# Substitutions in a helical minibinder against a bacterial DUF721 domain-containing protein

The surface covered by the starting binder was a helical stretch of a bacterial DUF721 domain-containing protein, where leucine, valine, isoleucine and methionine side chains lay beside arginines. The 82-residue minibinder rested two helices against it. All structures and outcomes here were computed, not measured.

Target: MKKLETVGDILSRVLKSLEIDQRMDETRALTAWPEAAGPKIAANTRAVSVIRGRLMVEAKSPAWVQECTLLKVRLKGKINQLIGAEAVKDITFKVGPF

Starting binder: SRRPRAMIRRVKRAIRIVERIKRKLIRQLNAPGVSRADRRRLEKDLRLVNETLFLLHIFLANTKADLAEVEAAEGGGGSDNN

Computed backbone of the complex, before any changes:
Amino acid sequence: MKKLETVGDILSRVLKSLEIDQRMDETRALTAWPEAAGPKIAANTRAVSVIRGRLMVEAKSPAWVQECTLLKVRLKGKINQLIGAEAVKDITFKVGPF
Amino acid sequence: SRRPRAMIRRVKRAIRIVERIKRKLIRQLNAPGVSRADRRRLEKDLRLVNETLFLLHIFLANTKADLAEVEAAEGGGGSDNN
């Protein structure tokens, strides 16, 4: 007995056939950053891009860069958990215009 | 500059396809005699479709911004007289 295709299956097939599925997962990383980071970090950082699985996050100050870098593994794990995919392979923190 | 343009076209096509799916779901949801179980399923599907559209529009906006940056860098800050 063949299984009927769900709407989720249709959406996945559409995104894959247009070769945008991986970039959609990366886009989810940008929108998921505030929740993954929590209110204090989110207020002092901004997710700016994802390129080849590398999430770039700008922070207010070098102190925030240091703090976030110490939490990098936890932040990566949480953002990928929220996405439901291993879209983020690494996070880079730098001081940026705020 | 060609890669962001091709990507923009693909994202716009994806949006059109997903919008058609959304309209179909809304028609089914508004049909007479929808069971409670079918309503729950359709509402869950509609939430997924709306989330997908939201992300596609963010992706489109980001890809348009990338194109503008690439064209500015390639043109040395470029004249936009077409």
């Amino acid at each position: 007995m063949k299984k009927l295709e769900t709407v989720g299956d249709i959406l996945s097939r559409v995104l894959k056939s247009l070769e945008i599925d991986q970039r959609m997962d990366e886009t989810r990383a940008l929108t998921a950053w505030p929740e993954a980071a929590g209110p204090k970090i989110a207020a002092n950082t901004r997710a700016v891009s994802v390129i080849r699985g590398r999430l770039m996050v700008e922070a207010k100050s070098p102190a925030w860069v240091q703090e976030c870098t110490l939490l990098k593994v936890r932040l990566k794990g949480k953002i990928n958990q929220l996405i439901g995919a291993e879209a983020v392979k690494d996070i880079t923190f730098k001081v940026g215009p705020f | 500059s060609r890669r962001p343009r091709a990507m923009i076209r693909r994202v716009k096509r994806a949006i059109r396809i997903v919008e058609r799916i959304k309209r179909k779901l809304i028609r089914q949801l508004n049909a007479p005699g929808v069971s409670r179980a079918d309503r729950r399923r359709l509402e869950k599907d509609l939430r997924l479709v709306n989330e997908t559209l939201f992300l596609l529009h963010i992706f489109l906006a980001n890809t348009k911004a990338d194109l503008a940056e690439v064209e500015a860098a390639e043109g040395g800050g470029g004249s936009d007289n077409n």

Each variant was built from and compared with the working design, meaning the best binder so far. Substituted residues always belong to the binder.

## Leu48Met and Phe59Arg

Leu48 lay against target Leu11, and Phe59 against target Ile20, Arg23, Met24 and Thr27. With Leu48Met and Phe59Arg, predicted binding went down. The pose shifted: Met48 met target Gly8, while Arg59 kept only Ile20 and hydrogen-bonded to the target's Leu18 backbone. Lost nonpolar packing at either position may have been responsible.

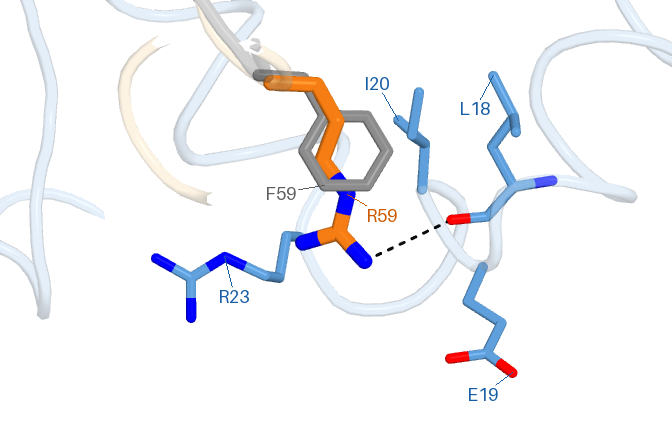
Phe59Arg near target Leu18, Glu19, Ile20 and Arg23, with the old side chain overlaid in gray, the new one orange and target residues blue. In every panel, a dashed line is a polar contact in that particular model; a bond that most other predictions lack is treated as absent in the text.

## Met7Tyr and Leu56Tyr

Tyrosines replaced Met7, which touched target Ile20, and Leu56, which touched target Met24. With both in place, modelled binding was far weaker. No reliable pose emerged, so crowding by the rings was only a guess.

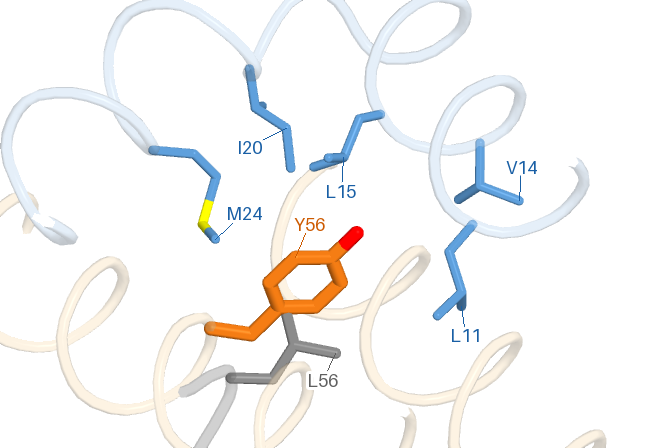
Leu56Tyr near target Leu11, Leu15 and Met24.

## Leu25Ile and Ala37Arg

Leu25Ile changed a residue that grazed target Val7, and Ala37Arg one with no lasting contact. By the model's reckoning, this variant was about as good as the working design. Neither position gained a contact, which probably explained the tie, and the pair was not kept.

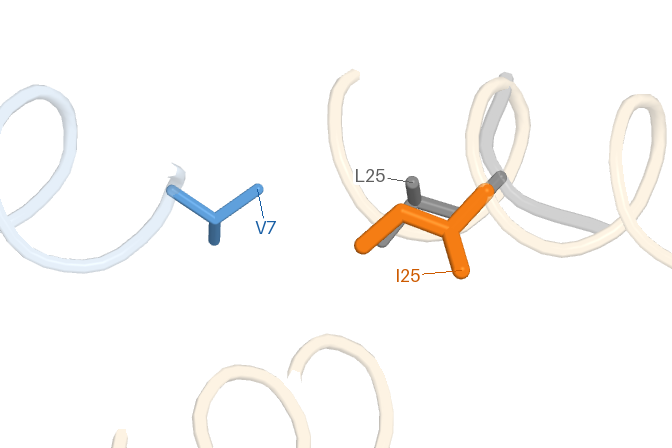
Leu25Ile beside target Val7.

## Ala14Ile and Leu48Ser

Ala14 sat just within reach of target Leu15, Leu18 and Ile20, while Leu48 rested on target Leu11. Swapping in Ala14Ile and Leu48Ser was predicted to leave a much weaker binder. The pose was too uncertain to show whether added bulk or lost packing mattered more.

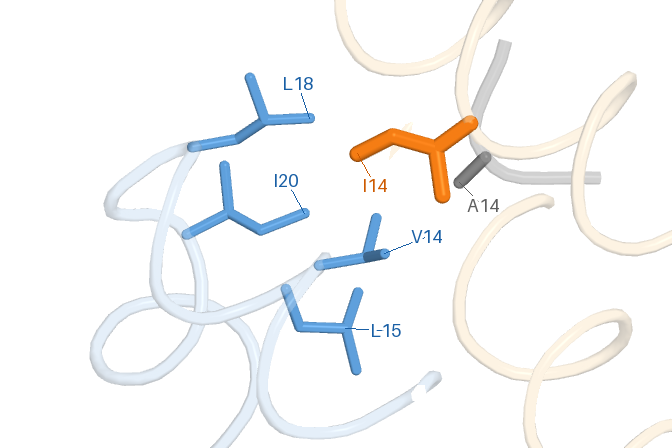
Ala14Ile near target Val14, Leu15, Leu18 and Ile20.

## Thr52His and Asp66Glu

Thr52 touched target Leu11, and Asp66 scarcely reached target Arg23. The variant with Thr52His and Asp66Glu bound better in the prediction and became the working design. His52 kept Leu11, added target Met24 and hydrogen-bonded to target Arg28. Glu66 formed a salt bridge with Arg23, plausibly because its extra methylene brought the carboxylate within range. Either substitution could have supplied the gain.

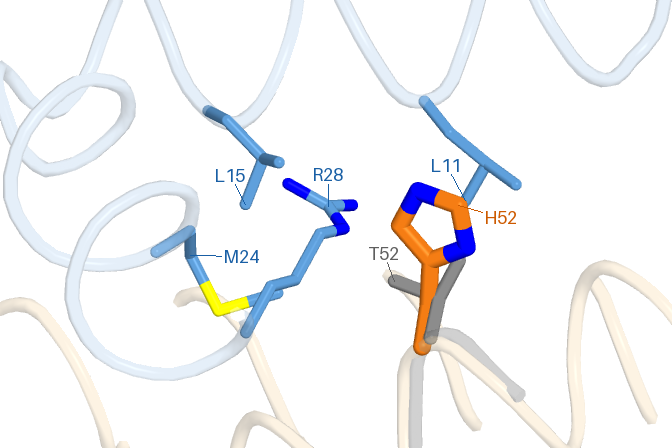
Thr52His among target Leu11, Leu15, Met24 and Arg28.

## Asp45Leu and Phe59Asp

Asp45 contacted target Val7, and Phe59 now covered target Ile20, Arg23 and Met24. With Asp45Leu and Phe59Asp, computed binding fell sharply. Leu45 still met Val7. Asp59 paired with Arg23 and touched target Thr27 but left Ile20 and Met24, and the binder lost its Glu66 salt bridge and His52 hydrogen bond. The new acid may have competed with Glu66 while giving up nonpolar contact.

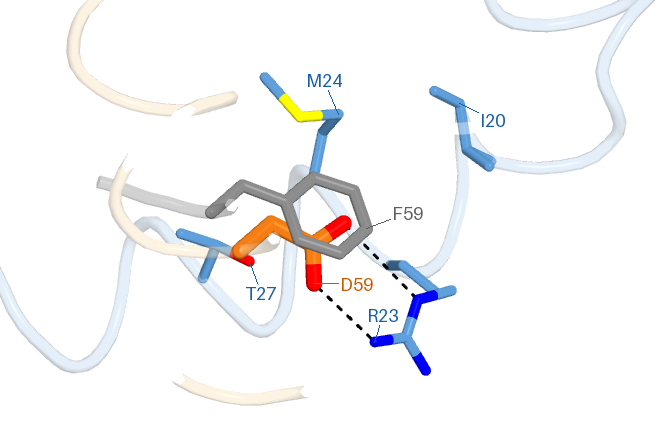
Phe59Asp with target Ile20, Arg23, Met24 and Thr27.

## Phe59His

Phe59His alone replaced the ring lying on target Ile20, Arg23 and Met24. With histidine in place, predicted binding was weaker. His59 retained only Arg23, suggesting that a smaller, more polar ring covered this greasy patch poorly.

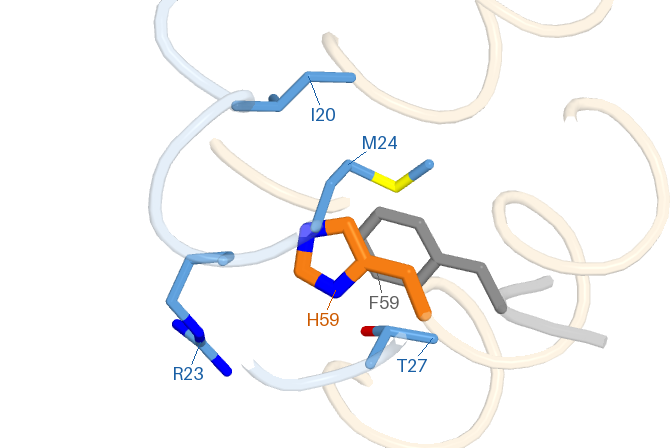
Phe59His with target Ile20, Arg23, Met24 and Thr27.

## Ala65Leu and Gly76Ala

Ala65Leu and Gly76Ala altered two second-helix residues with no stable target contact. The model rated this variant a stronger binder, and both were carried forward. Leu65 brushed target strand residues Val48 and Ser49, while Ala76 stayed clear. Binder Ile58 and Asn62 gained target Leu30, and binder Phe59 regained target Thr27, although His52 lost its hydrogen bond. Alanine favors helices more than glycine does, so a steadier helix may have contributed alongside the new packing.

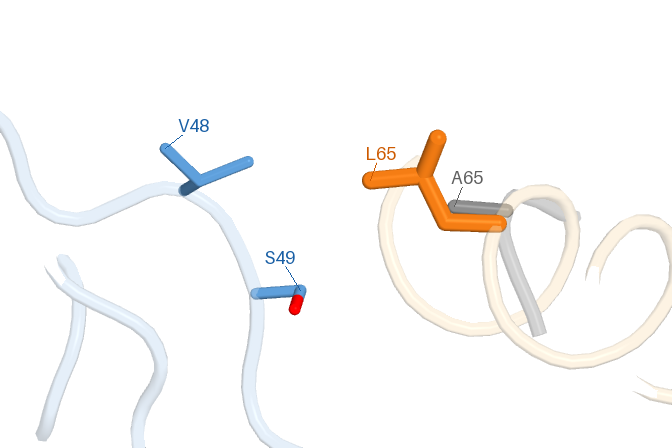
Ala65Leu beside target Val48 and Ser49, with the old binder overlaid.

## Ala14Leu

Ala14Leu enlarged a first-helix residue that lightly touched target Val14, Leu18 and Ile20. The swap was expected to leave a far weaker binder. Leu14 reached target Val14, Leu15 and Leu18, but binder Arg13, Ile17 and Ile58 lost target Leu18, Val14 and Leu30, respectively. The larger side chain probably wedged the helices apart, consistent with the earlier variant containing Ala14Ile.

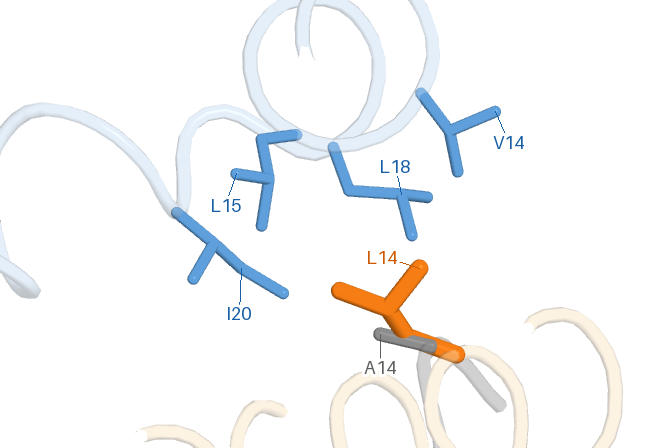
Ala14Leu among target Val14, Leu15, Leu18 and Ile20.

## Phe59Met

Phe59Met replaced the ring contacting target Ile20, Arg23, Met24 and Thr27. This variant was predicted to bind better and became the working design. Met59 kept all those partners. Binder Met7 and Thr63 also engaged Arg23, the latter by a hydrogen bond, and binder Arg10 settled against target Leu18. A flexible nonpolar chain apparently covered the patch while letting its neighbors close in.

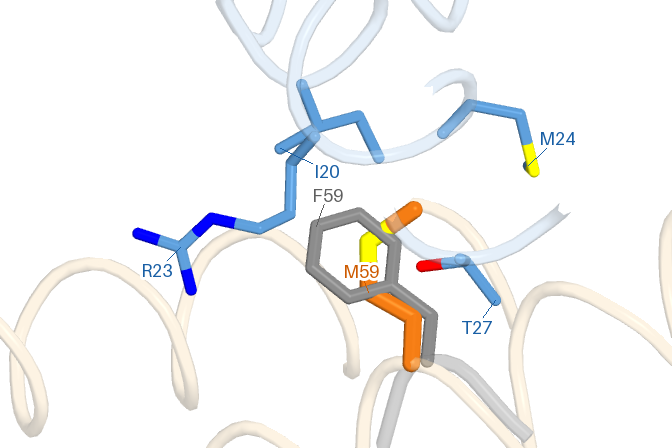
Phe59Met with target Ile20, Arg23, Met24 and Thr27.

## Leu56Ile

Leu56Ile reshaped a side chain resting on target Met24. Predicted binding moved neither up nor down appreciably. Ile56 held Met24 and added target Leu15, but the extra contact brought no evident benefit, and leucine stayed.

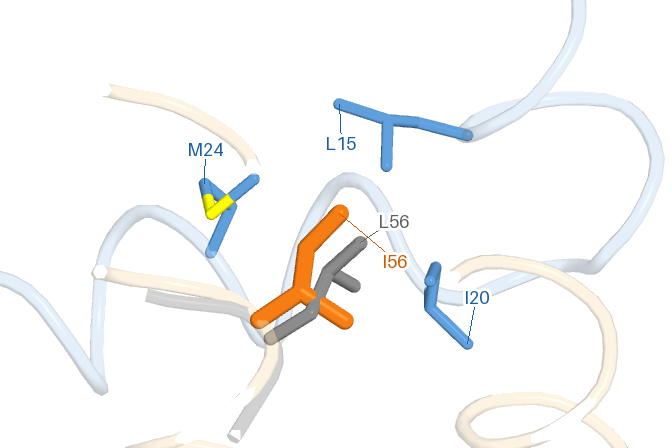
Leu56Ile near target Leu15, Ile20 and Met24.

## Met7Tyr and Glu66Asp

Met7 touched target Ile20 and Arg23, while Glu66 formed salt bridges with target Arg23 and Arg52 and lay against Ile51. With Met7Tyr and Glu66Asp in place, computed binding was much weaker. Tyr7 kept its partners, but Asp66 only grazed Arg23, and binder Asn62 lost target Leu30 and Val50. The shorter acid looked the likelier cause, though tyrosine's effect was not isolated.

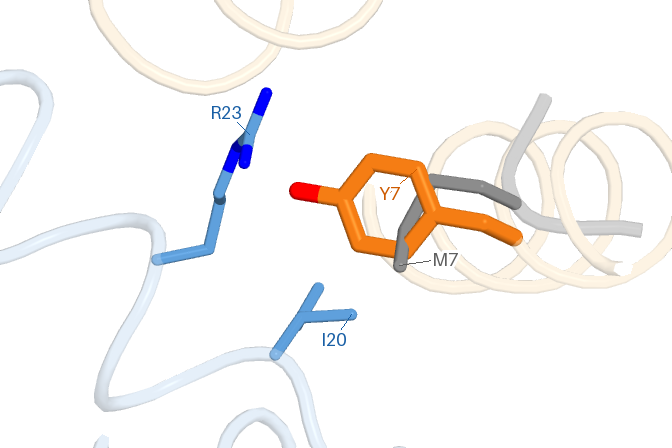
Met7Tyr beside target Ile20 and Arg23, with the old binder overlaid.

## Leu55Tyr and Leu56Ser

Both leucines contacted target Met24, and Leu55 also met target Arg28. By the model's estimate, Leu55Tyr with Leu56Ser made a weaker binder. Tyr55 added target Thr31, while Ser56 hardly reached Met24. Despite some new contacts elsewhere, binder Ile17 and Leu48 lost target Val14 and Leu11, perhaps because the helices sat differently.

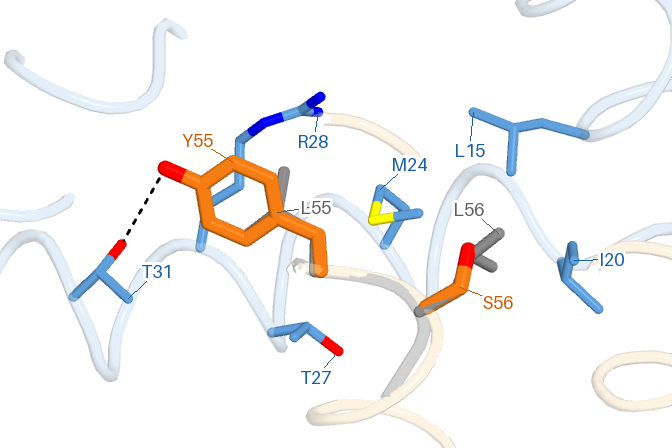
Leu55Tyr and Leu56Ser near target Met24, Arg28 and Thr31.

## Arg10Leu and Arg13Lys

Both arginines leaned on target Leu18, with Arg10 also hydrogen-bonding to its backbone. Swapping in Arg10Leu and Arg13Lys left predicted binding about equal, and neither was kept. Lys13 held Leu18, but Leu10 only skimmed it, and hydrogen bonds from binder positions 10 and 63 disappeared. A new salt bridge from binder Arg2 to target Glu19 may have compensated.

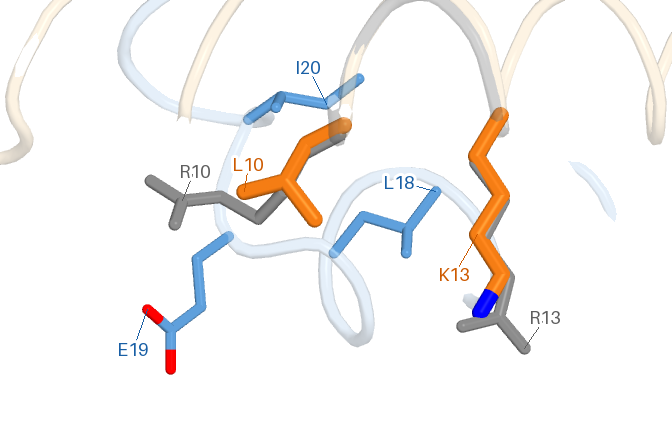
Arg10Leu and Arg13Lys near target Leu18, Glu19 and Ile20.

## Asp45Thr and Leu48Glu

Asp45 lay on target Val7 and Leu48 on target Leu11. The variant with Asp45Thr and Leu48Glu bound far worse in the model. Both partners were retained, so the contacts did not explain the drop. One possibility was the cost of stripping water from a carboxylate beside Leu11.

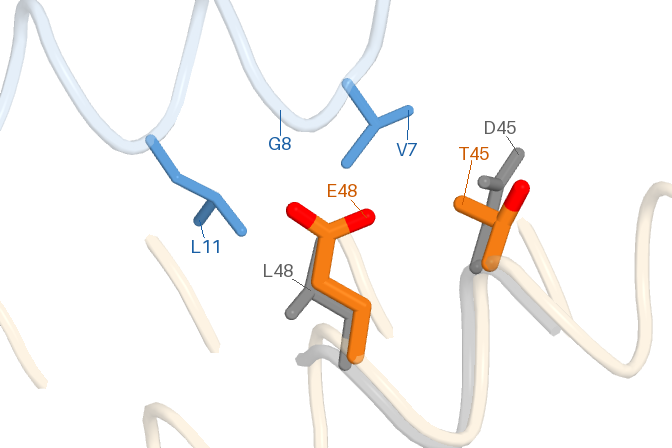
Leu48Glu and Asp45Thr near target Val7, Gly8 and Leu11.

## Leu55Phe and Leu56Gln

Leu55Phe and Leu56Gln replaced the leucines on target Met24, the first of which also touched target Arg28. Predicted binding went down. Phe55 kept its partners and added target Thr31, while Gln56 only brushed target Leu15 and Met24. Aromatic bulk or thinner packing could have been responsible.

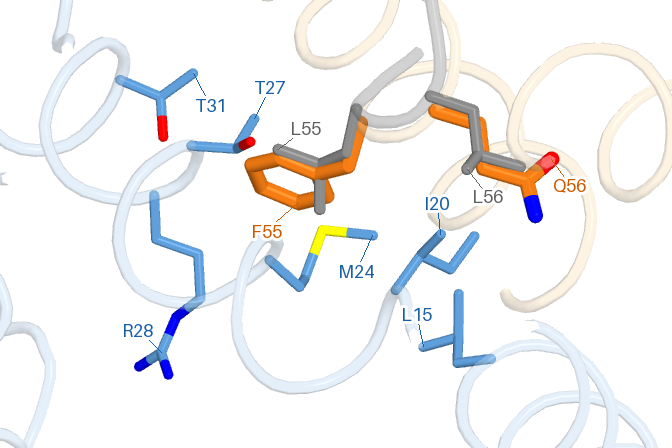
Leu55Phe and Leu56Gln near target Leu15, Met24, Arg28 and Thr31.

## Arg10Trp and Ile21Ala

Arg10 held target Leu18 by packing and a backbone hydrogen bond, and Ile21 lightly contacted target Ile10 and Leu11. With Arg10Trp and Ile21Ala in place, modelled binding was far weaker. Trp10 kept only the packing, Ala21 lost contact, and binder Met7 left target Ile20. Because the Arg10Leu variant had tolerated losing the same hydrogen bond, tryptophan's bulk or a cavity at position 21 seemed more plausible causes.

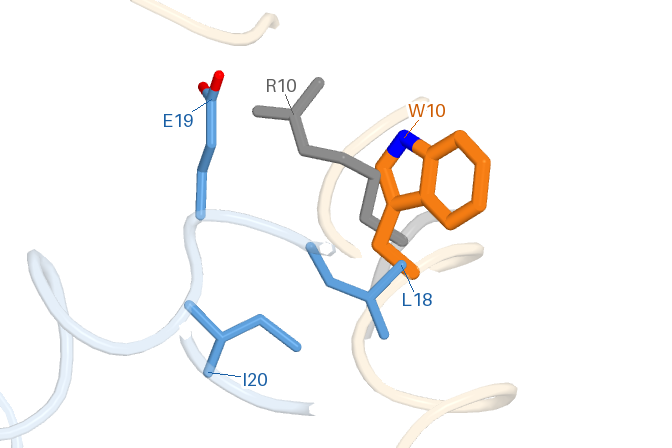
Arg10Trp near target Leu18, Glu19 and Ile20.

## Val49Ile and Leu56Arg

Val49 grazed target Val7 and Leu11, and Leu56 rested on target Met24. The model judged Val49Ile with Leu56Arg a much weaker binder. Ile49 engaged both its partners more fully, but Arg56 moved to target Leu15, and binder Leu55 lost target Met24 and Arg28. A long cation may have fitted poorly near the target's own arginines.

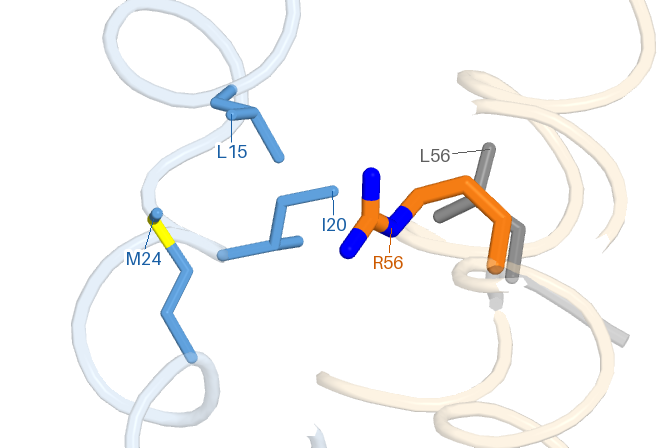
Leu56Arg near target Leu15, Ile20 and Met24.

## Leu56Glu

Leu56Glu put an acid in place of the leucine on target Met24. The swap was predicted to leave a roughly equal binder and was not kept. Glu56 only skimmed target Leu15 and Met24, while binder Val11, Leu48 and His52 gained target Ile20, Val7 and Leu15, respectively. Close packing at 56 thus seemed dispensable, casting suspicion on the aromatic rings at 55 in the earlier pairs.

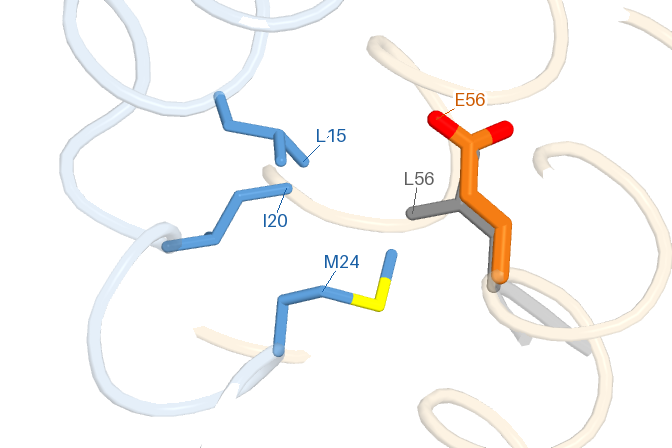
Leu56Glu near target Leu15, Ile20 and Met24.

## The final design and what this target wants

The best design was the Phe59Met variant, which also carried Thr52His, Ala65Leu, Asp66Glu and Gly76Ala. Its predicted binding was far better than the start's, with a confidently modelled interface.

Final binder: SRRPRAMIRRVKRAIRIVERIKRKLIRQLNAPGVSRADRRRLEKDLRLVNEHLFLLHIMLANTKLELAEVEAAEGAGGSDNN

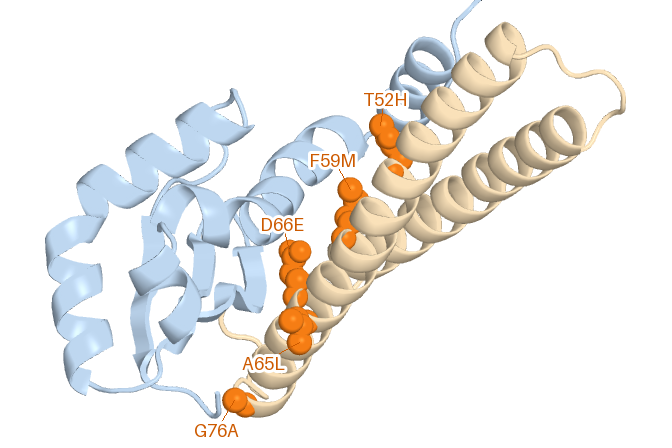
The final complex, with the target pale blue, the binder pale orange and substituted side chains as orange spheres.

The predictions favored nonpolar coverage of the target's helices. The clearest case was binder position 59, over target Ile20, Arg23, Met24 and Thr27, where methionine beat phenylalanine and histidine fell below it. The best design also retained Leu48 and His52 against target Leu11, Leu55 against target Met24 and Arg28, and a small alanine at 14.

Farther along the second helix, the predictions favored an acid with reach. Binder Glu66 bridged target Arg23 and Arg52, supported by binder Glu69 on Arg52 and binder Asn62 on the target's Val50 backbone. His52, Leu65, Glu66 and Ala76 all arrived in pairs, so their separate contributions remained uncertain.

The models argued against bulk at binder position 14 and polar residues at 59. Paired substitutions also cautioned against polar residues at 48, aromatics at 55, a shorter acid at 66, and arginine or tyrosine at the otherwise tolerant position 56.